# Designing a minibinder against the 6-phosphogluconate dehydrogenase YqeC

The target was a bacterial 6-phosphogluconate dehydrogenase, YqeC, represented by a sequence that may cover only part of the protein. Its site comprised a largely hydrophobic β-strand together with neighboring strands, loops and helices.

Target sequence: MQLGMIGLGRMGANMVRRLIKQGHRSVVFDSSSKAVEELVREKAEGSTSLEDLVAKLEKPRAVWLMVPAAEQKDRSVAAHAG

The starting minibinder had 73 residues: SPPVYIEGVPVDAAAVLFDDENRRVEVYGYDREGREVLRRVYEDLTAGQYGKVEKRQLEELEAAVEAFIEELQ

The two are predicted to dock like this:
């Protein structure tokens, strides 16, 4: 099975690693080139955009999108001295 | 973070399967707990209809990617 993965946070990256461990191929993309490079070192196929990812997939094409869970930790302005 | 929408449904994950040989597209969306919140199957399509559905779904994925990239900046 070959799968395109967009979004390489913890969940997306772990899905890709699981697929590779099972002998499947995966084409990956994330806005962080570091996240892509890390998975390429682990035998994923990297891509530079959605268009590039789709071009590298075998047909029939399966594309997954994993939305990052960024909101829970940082951007809240919690530092208010009452 | 802004919600990502596929087929007008807010999702935390999505999967789209493009099967041009059978002129079929399947669209799935999931919430944060992994529960399916969207399922849409396009089948029995003419070749022209398949192309239009494929184009629309790729455009939706691109918009989601752009919203995703803007948030991470």

The binder's first strand formed backbone hydrogen bonds with the target segment from Arg61 to Val67, and its helix lay alongside. Each round mutated the best binder so far, called the working design. All structures and effects described here came from computation, not from experiment.

## Round 1: Ala64Arg

The Ala64Arg variant was predicted to bind far less strongly than the working design. Ala64, in the binder's helix, had only grazed target Leu65, and with arginine the complex could not be modelled reliably. A long, charged side chain probably fitted poorly beside this hydrophobic residue. The mutation was discarded.

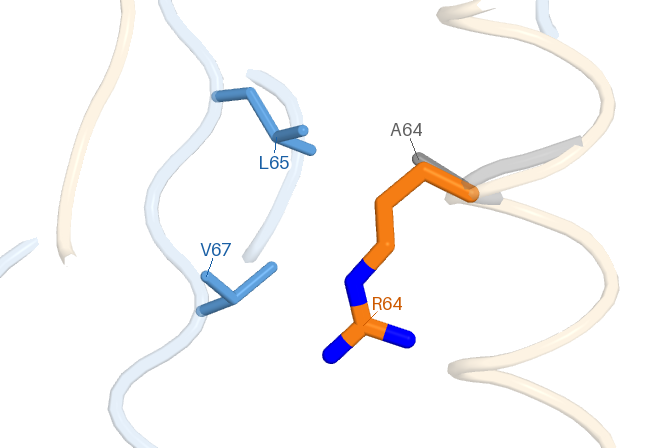
Ala64Arg near target Leu65 and Val67, with the old side chain in gray, the new one in orange and target residues in blue. Each close-up shows one of several predicted models, with close polar atoms joined by dashes; a bond that most other predictions lack is treated as absent in the text.

## Round 2: Val65Leu

For Val65Leu, the computed verdict was a severely impaired binder. Valine in the binder's helix had packed against target Ile6 and Phe29, whereas the variant had no dependable binding position. Leucine is also hydrophobic but branches farther from the backbone, so shape may have mattered here. Valine was retained.

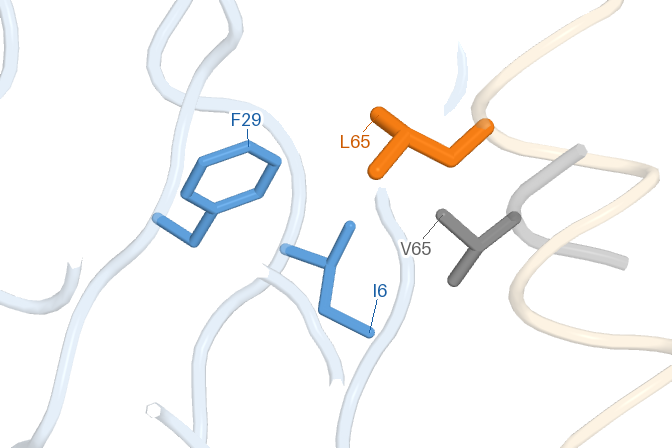
Val65Leu beside target Ile6 and Phe29.

## Round 3: Glu54Lys, Leu61Met and Ala64Ile

Following Glu54Lys, Leu61Met and Ala64Ile, predicted binding was greatly reduced. Along the binder's helix, Glu54 had formed a salt bridge with target Arg61, Leu61 had rested on target Val63, and Ala64 had brushed target Leu65. No trustworthy complex emerged. Lysine could have repelled the arginine, but the three effects could not be separated, and all three mutations were dropped.

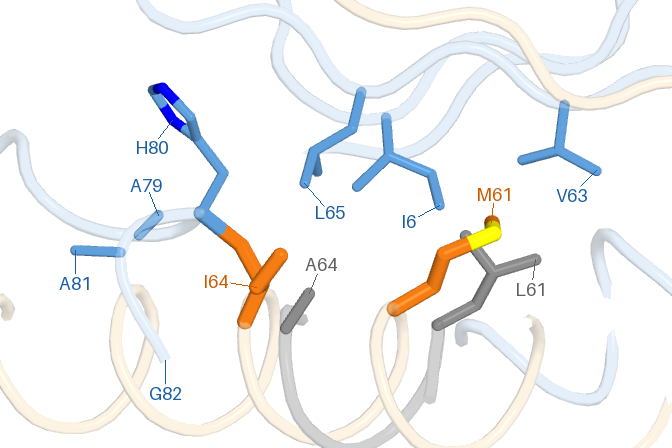
Leu61Met and Ala64Ile, with target residues including Ile6, Val63 and Leu65.

## Round 4: Asp12Asn, Phe18Val and Leu72Met

The variant carrying Asp12Asn, Phe18Val and Leu72Met was expected to bind much more weakly and was rejected. In the binder's first strand, Asp12 and Phe18 had made backbone hydrogen bonds to target Val67 and Arg61, respectively, and Phe18 had also covered target Arg61 and Val63. Helical Leu72 had scarcely reached target Ser31. The variant's placement was uncertain, and loss of the aromatic ring was one possible cause.

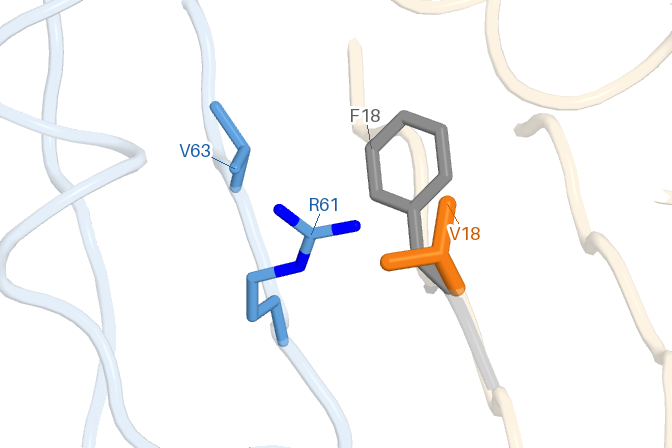
Phe18Val near target Arg61 and Val63, with the variant superimposed on the earlier design's pose.

## Round 5: Asp12Glu, Phe18Ile and Val41Ile

Together, Asp12Glu, Phe18Ile and Val41Ile gave a binder predicted to be heavily impaired. The first two altered the strand that paired with the target, while Val41, in the binder's third strand, had no consistent target contact. The model could not place the variant securely. Isoleucine may have been a poor substitute for the flat ring of Phe18, although no mutation was isolated. None was kept.

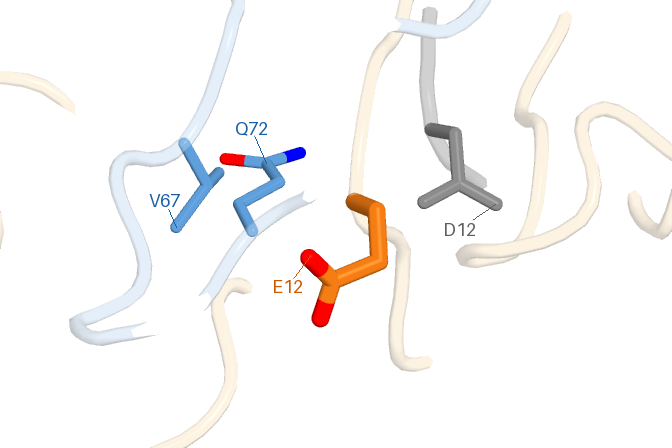
Asp12Glu near target Val67 and Gln72.

## Round 6: Ala14Leu, Leu58Asn and Phe68Arg

After Ala14Leu, Leu58Asn and Phe68Arg, computed binding fell sharply. The backbone of binder Ala14 had bonded to target Leu65. In the helix, Leu58 had skimmed target Leu50 and Val54, and Phe68 had packed against target Gly7, Val67 and Pro68. No reliable arrangement remained. Crowding on the strand or added polarity on the helix could have contributed, and the set was discarded.

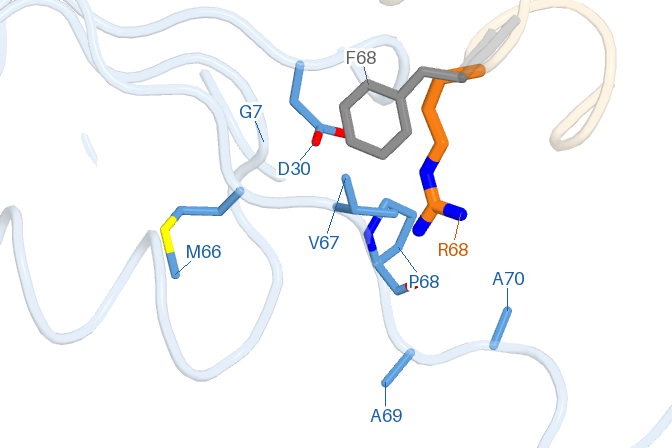
Phe68Arg near target Gly7, Val67 and Pro68, with the variant superimposed on the earlier design's pose.

## Round 7: Asp20Ser

The Asp20Ser variant was predicted to bind far less strongly. Asp20, in the loop after the binder's first strand, had lain against target Lys59 and formed a salt bridge with it. Short, neutral serine cannot supply that charge pairing, which may explain why no convincing complex was found. Aspartate stayed.

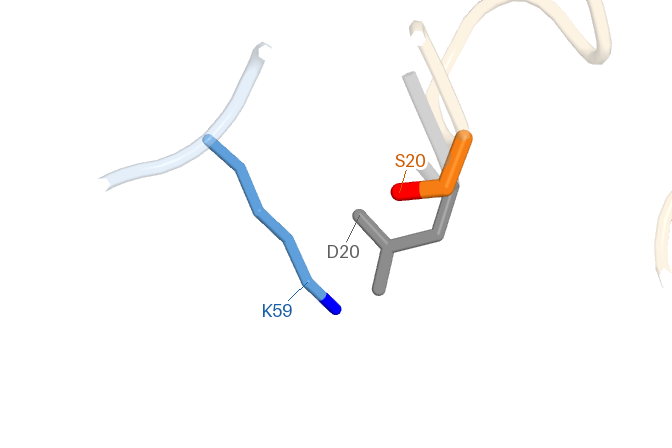
Asp20Ser beside target Lys59.

## Round 8: Ala15Leu

For Ala15Leu, the computed verdict was a greatly improved binder. Both residues packed against target Trp64 from the binder's first strand, but leucine offers more nonpolar surface and probably covered the broad indole ring better. The gain came despite binder Ile69 losing its packing against target Ser31. This variant became the working design.

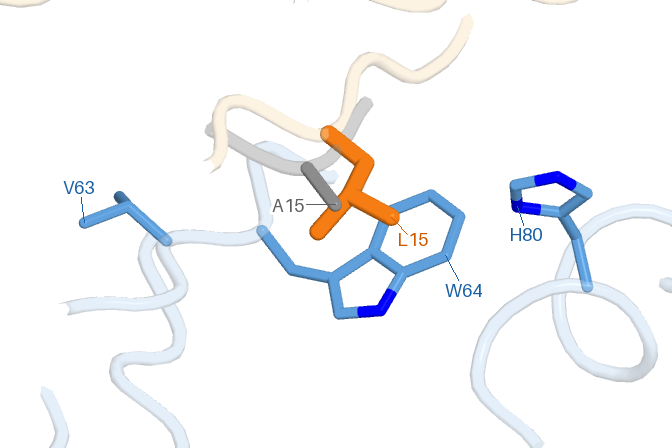
Ala15Leu near target Val63, Trp64 and His80.

## Round 9: Asp20Ser

Following Asp20Ser, now combined with Leu15, predicted binding was greatly reduced. This time the complex could be modelled, and the loop serine only brushed target Lys59, without a salt bridge. The bridge between binder Glu54 and target Arg61 also disappeared, suggesting that this end of the interface had loosened. The mutation was rejected.

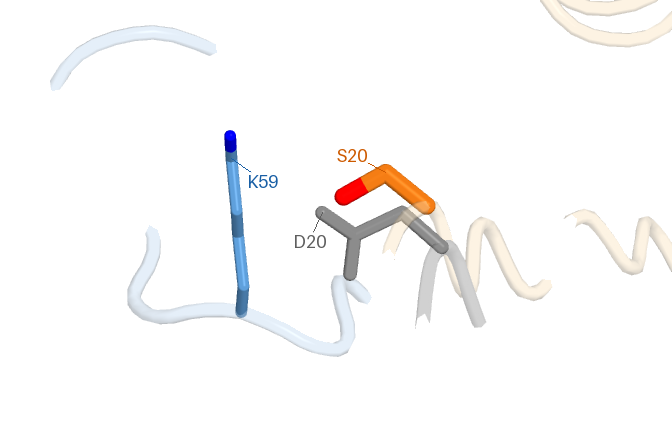
Asp20Ser near target Lys59.

## Round 10: Leu72Lys

The Leu72Lys variant was predicted to bind more strongly and became the working design. Leucine, at the end of the binder's helix, had made marginal contact with target Ser31, and lysine had no persistent partner. Elsewhere, binder Ala14 gained packing against target Leu65. Lysine may have suited an exposed position better, but its contacts did not explain the improvement.

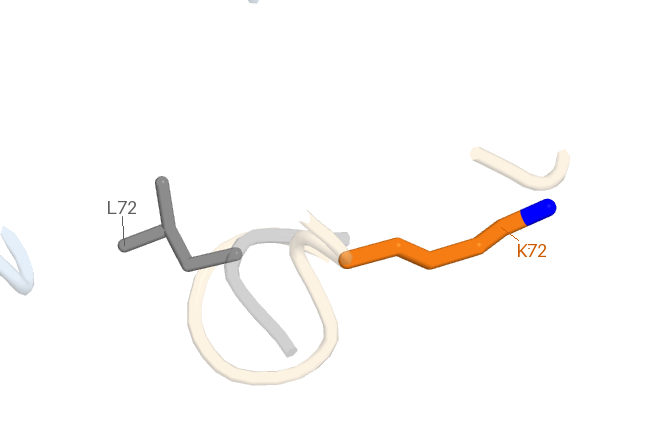
Leu72Lys, with the old binder superimposed on the new pose and no target residue close enough to be drawn.

## Round 11: Asp20Ser

Introduced alongside Leu15 and Lys72, Asp20Ser gave a binder computed to be severely impaired. The loop's salt bridge to target Lys59 again gave way to a glancing contact, and binder Ala14 lost its packing against target Leu65. The accumulated improvements apparently could not replace this charge pair, so aspartate was retained.

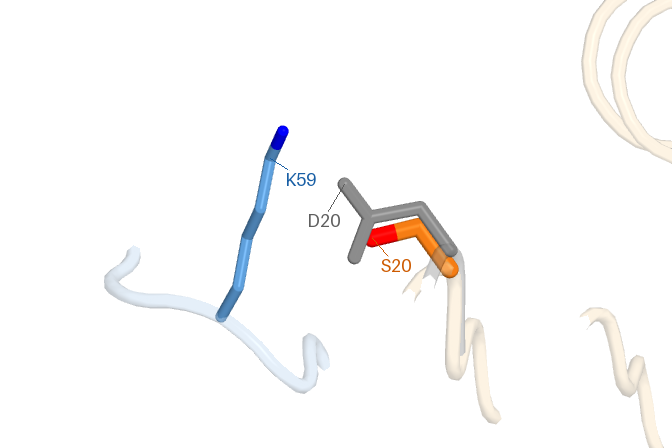
Asp20Ser and target Lys59.

## Round 12: Ala13Ile, Phe18Leu and Leu61Ala

With Ala13Ile, Phe18Leu and Leu61Ala, expected binding dropped steeply. Ala13, in the binder's first strand, had lightly touched the target from Trp64 to Val67. Phe18 had covered target Arg61 and Val63, and helical Leu61 had by now packed against target Leu50 and Leu65. The variant could not be positioned with confidence. Added bulk at the first position or lost packing at the others might have been responsible. All three were dropped.

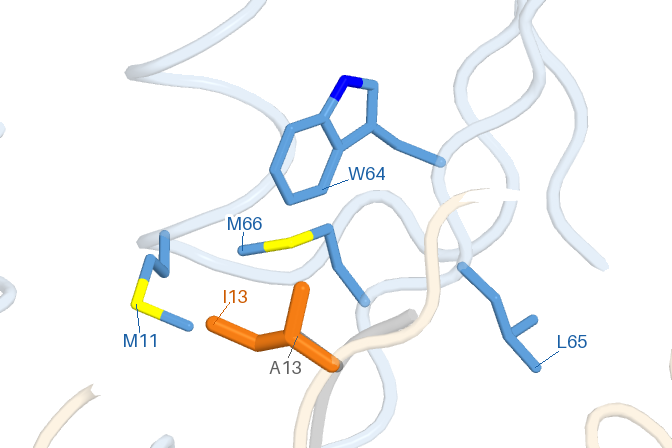
Ala13Ile near target Met11, Trp64, Leu65 and Met66.

## Round 13: Glu62Val

The Glu62Val variant was predicted to bind much less strongly and was discarded. Glutamate in the binder's helix had only grazed target Leu50, whereas valine packed against it, so the contacts did not account for the result. Valine's lower helix propensity may have outweighed the added packing.

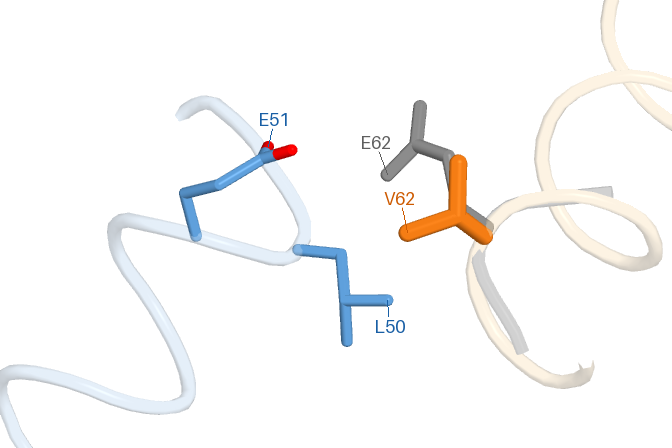
Glu62Val near target Leu50 and Glu51.

## Round 14: Asp20Arg

For Asp20Arg, the computed verdict was a heavily impaired binder. The loop lost its salt bridge to target Lys59, and arginine found no lasting partner. Binder Glu62 and Val65 gained packing against target Leu50 and Ile6, respectively, without making up the loss. Together with the serine variants, this suggested a need for negative charge, and Asp20 remained.

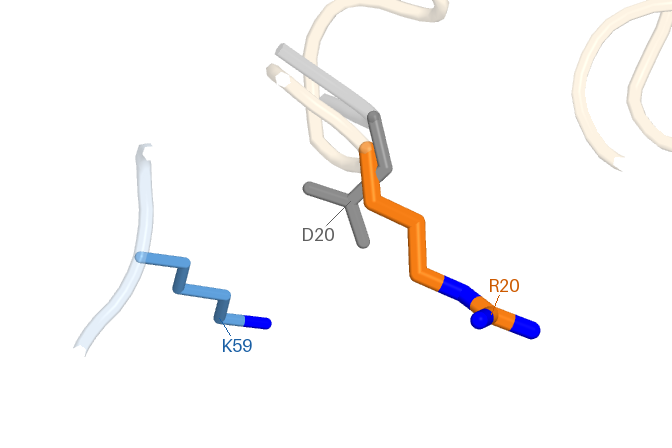
Asp20Arg near target Lys59.

## Round 15: Ala14Val

Following Ala14Val, predicted binding was reduced. Both residues, in the binder's first strand, made a backbone hydrogen bond to target Leu65 and packed against it. The unchanged contacts left the decline unexplained, although the branched side chain may have crowded the paired strands. Alanine was kept.

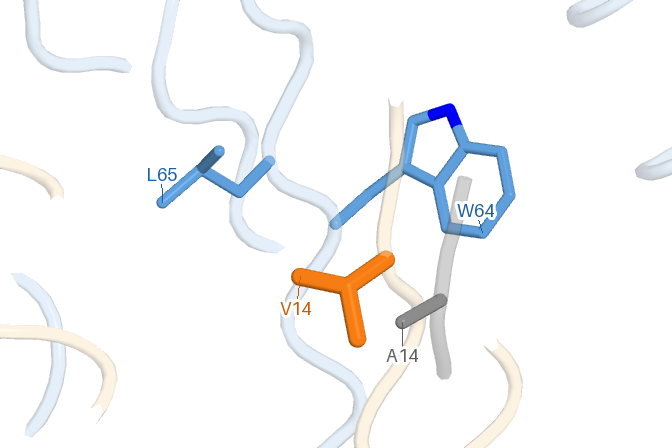
Ala14Val beside target Trp64 and Leu65.

## Round 16: Leu15Met, Val65Ile and Ile69Ala

The variant carrying Leu15Met, Val65Ile and Ile69Ala was predicted to bind more strongly, and all three mutations entered the working design. On the binder's strand, flexible Met15 kept leucine's contact with target Trp64 and also reached target Ala62. On the helix, Ile65 packed against target Ile6, Phe29 and Leu50, where valine had packed only against Phe29 in the preceding design. Ala69, like isoleucine, just brushed target Ser31. Binder Leu17 and Phe68 also gained packing against target Pro60 and Gly7, respectively.

No single mutation could be credited. Unlike the leucine of round 2, however, isoleucine preserves valine's β-branch, which may have let it fill more space without disturbing the fit.

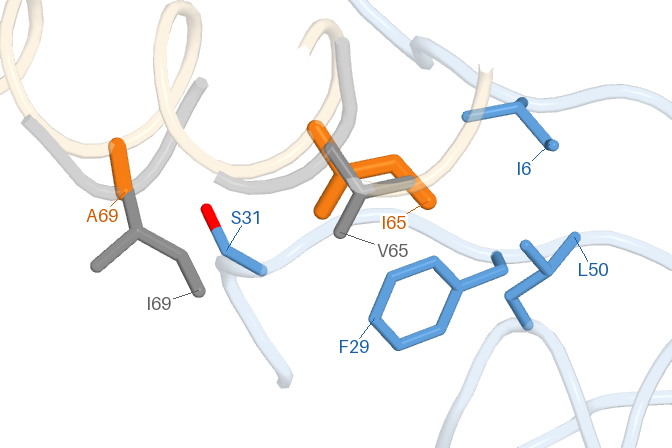
Val65Ile and Ile69Ala near target Ile6, Phe29, Ser31 and Leu50.

## Round 17: Phe18Glu

Phe18Glu gave a binder predicted to be severely impaired, and it was rejected. Phenylalanine in the binder's first strand had covered target Arg61 and Val63, and with glutamate no credible complex was obtained. Although glutamate can pair with arginine, the site seemed to need the ring, consistent with the earlier combinations containing valine, isoleucine or leucine here.

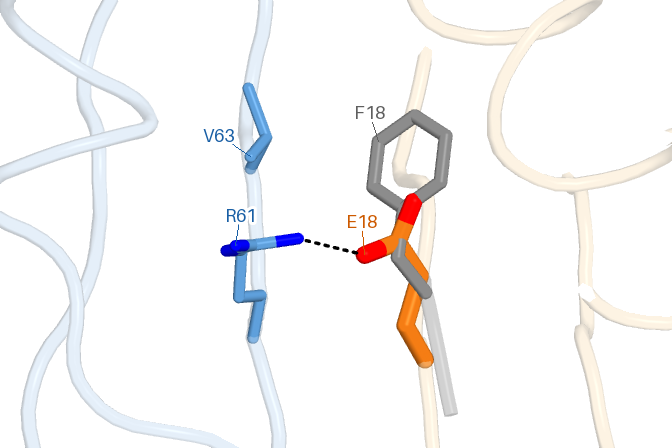
Phe18Glu near target Arg61 and Val63.

## Round 18: Leu17Tyr

Following Leu17Tyr, computed binding was essentially unaltered. Both side chains packed against target Pro60 and Ala62 from the binder's first strand, suggesting that either an aliphatic or an aromatic surface would serve. The working design kept leucine.

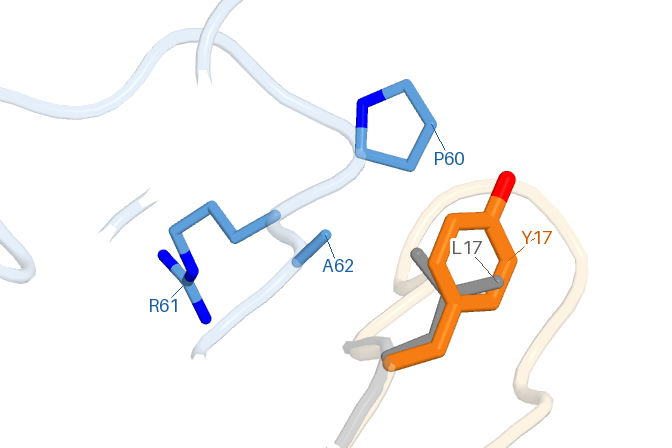
Leu17Tyr beside target Pro60, Arg61 and Ala62.

## Round 19: Asp12His, Leu58Glu and Lys72Leu

The variant with Asp12His, Leu58Glu and Lys72Leu was expected to bind far less strongly. On the binder's strand, His12 preserved the backbone bond to target Val67, and on the helix Glu58, like leucine, skimmed target Leu50 and Val54. Lys72 had by now formed a salt bridge with target Asp30, which leucine exchanged for a faint contact with target Ser31. Binder Met15 and Phe68 also lost packing against target Ala62 and Ile6, respectively. The broken bridge plausibly contributed, but its share was unknown. None of the mutations was kept.

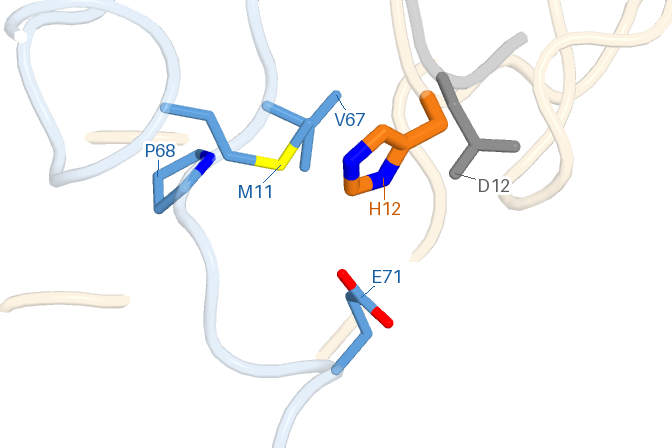
Asp12His near target Met11, Val67, Pro68 and Glu71.

## The final design

The best design was that of round 16, which differed from the start by Ala15Met, Val65Ile, Ile69Ala and Leu72Lys. It was predicted to bind far more strongly than the starting binder, and its interface was modelled with confidence.

Final sequence: SPPVYIEGVPVDAAMVLFDDENRRVEVYGYDREGREVLRRVYEDLTAGQYGKVEKRQLEELEAAIEAFAEEKQ

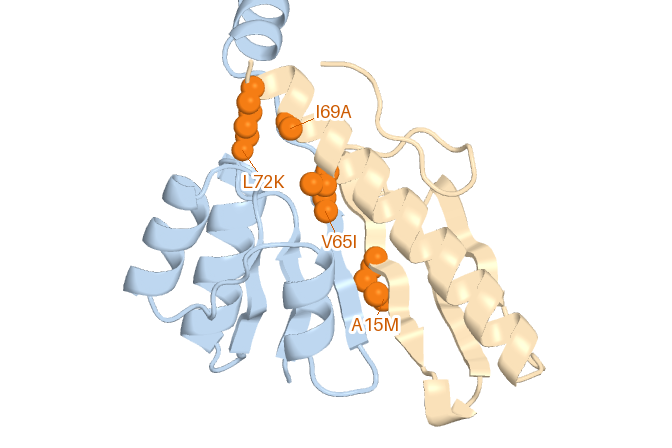
The final complex, with the target in pale blue, the binder in pale orange and side chains that differ from the start as orange spheres.

## What the target wants from a binder

The predictions favored a binder strand whose residues 12, 14, 16 and 18 made backbone bonds to target Val67, Leu65, Val63 and Arg61. Along it, they favored small alanine at 14, leucine or methionine at 15 against target Trp64, and phenylalanine at 18 over target Arg61 and Val63. Position 17 accepted leucine or tyrosine.

On the binder's helix, the models preferred a β-branched hydrophobic residue at 65 against target Ile6 and Phe29, with alanine at 64. Leu61 and Phe68 completed the hydrophobic face, although neither was varied alone.

Among the charge pairs, binder Asp20 with target Lys59 had the strongest support. Lysine was preferred to leucine at binder position 72 and ultimately paired with target Asp30. Binder Glu54 and Arg32 also bridged to target Arg61 and Asp74, respectively, but their individual importance was untested.

The predictions argued against removing the negative charge at binder position 20 or the ring at 18, and against valine at 14 or 62, arginine at 64 and leucine at 65. Added hydrophobic bulk appeared to help only where its shape suited the target.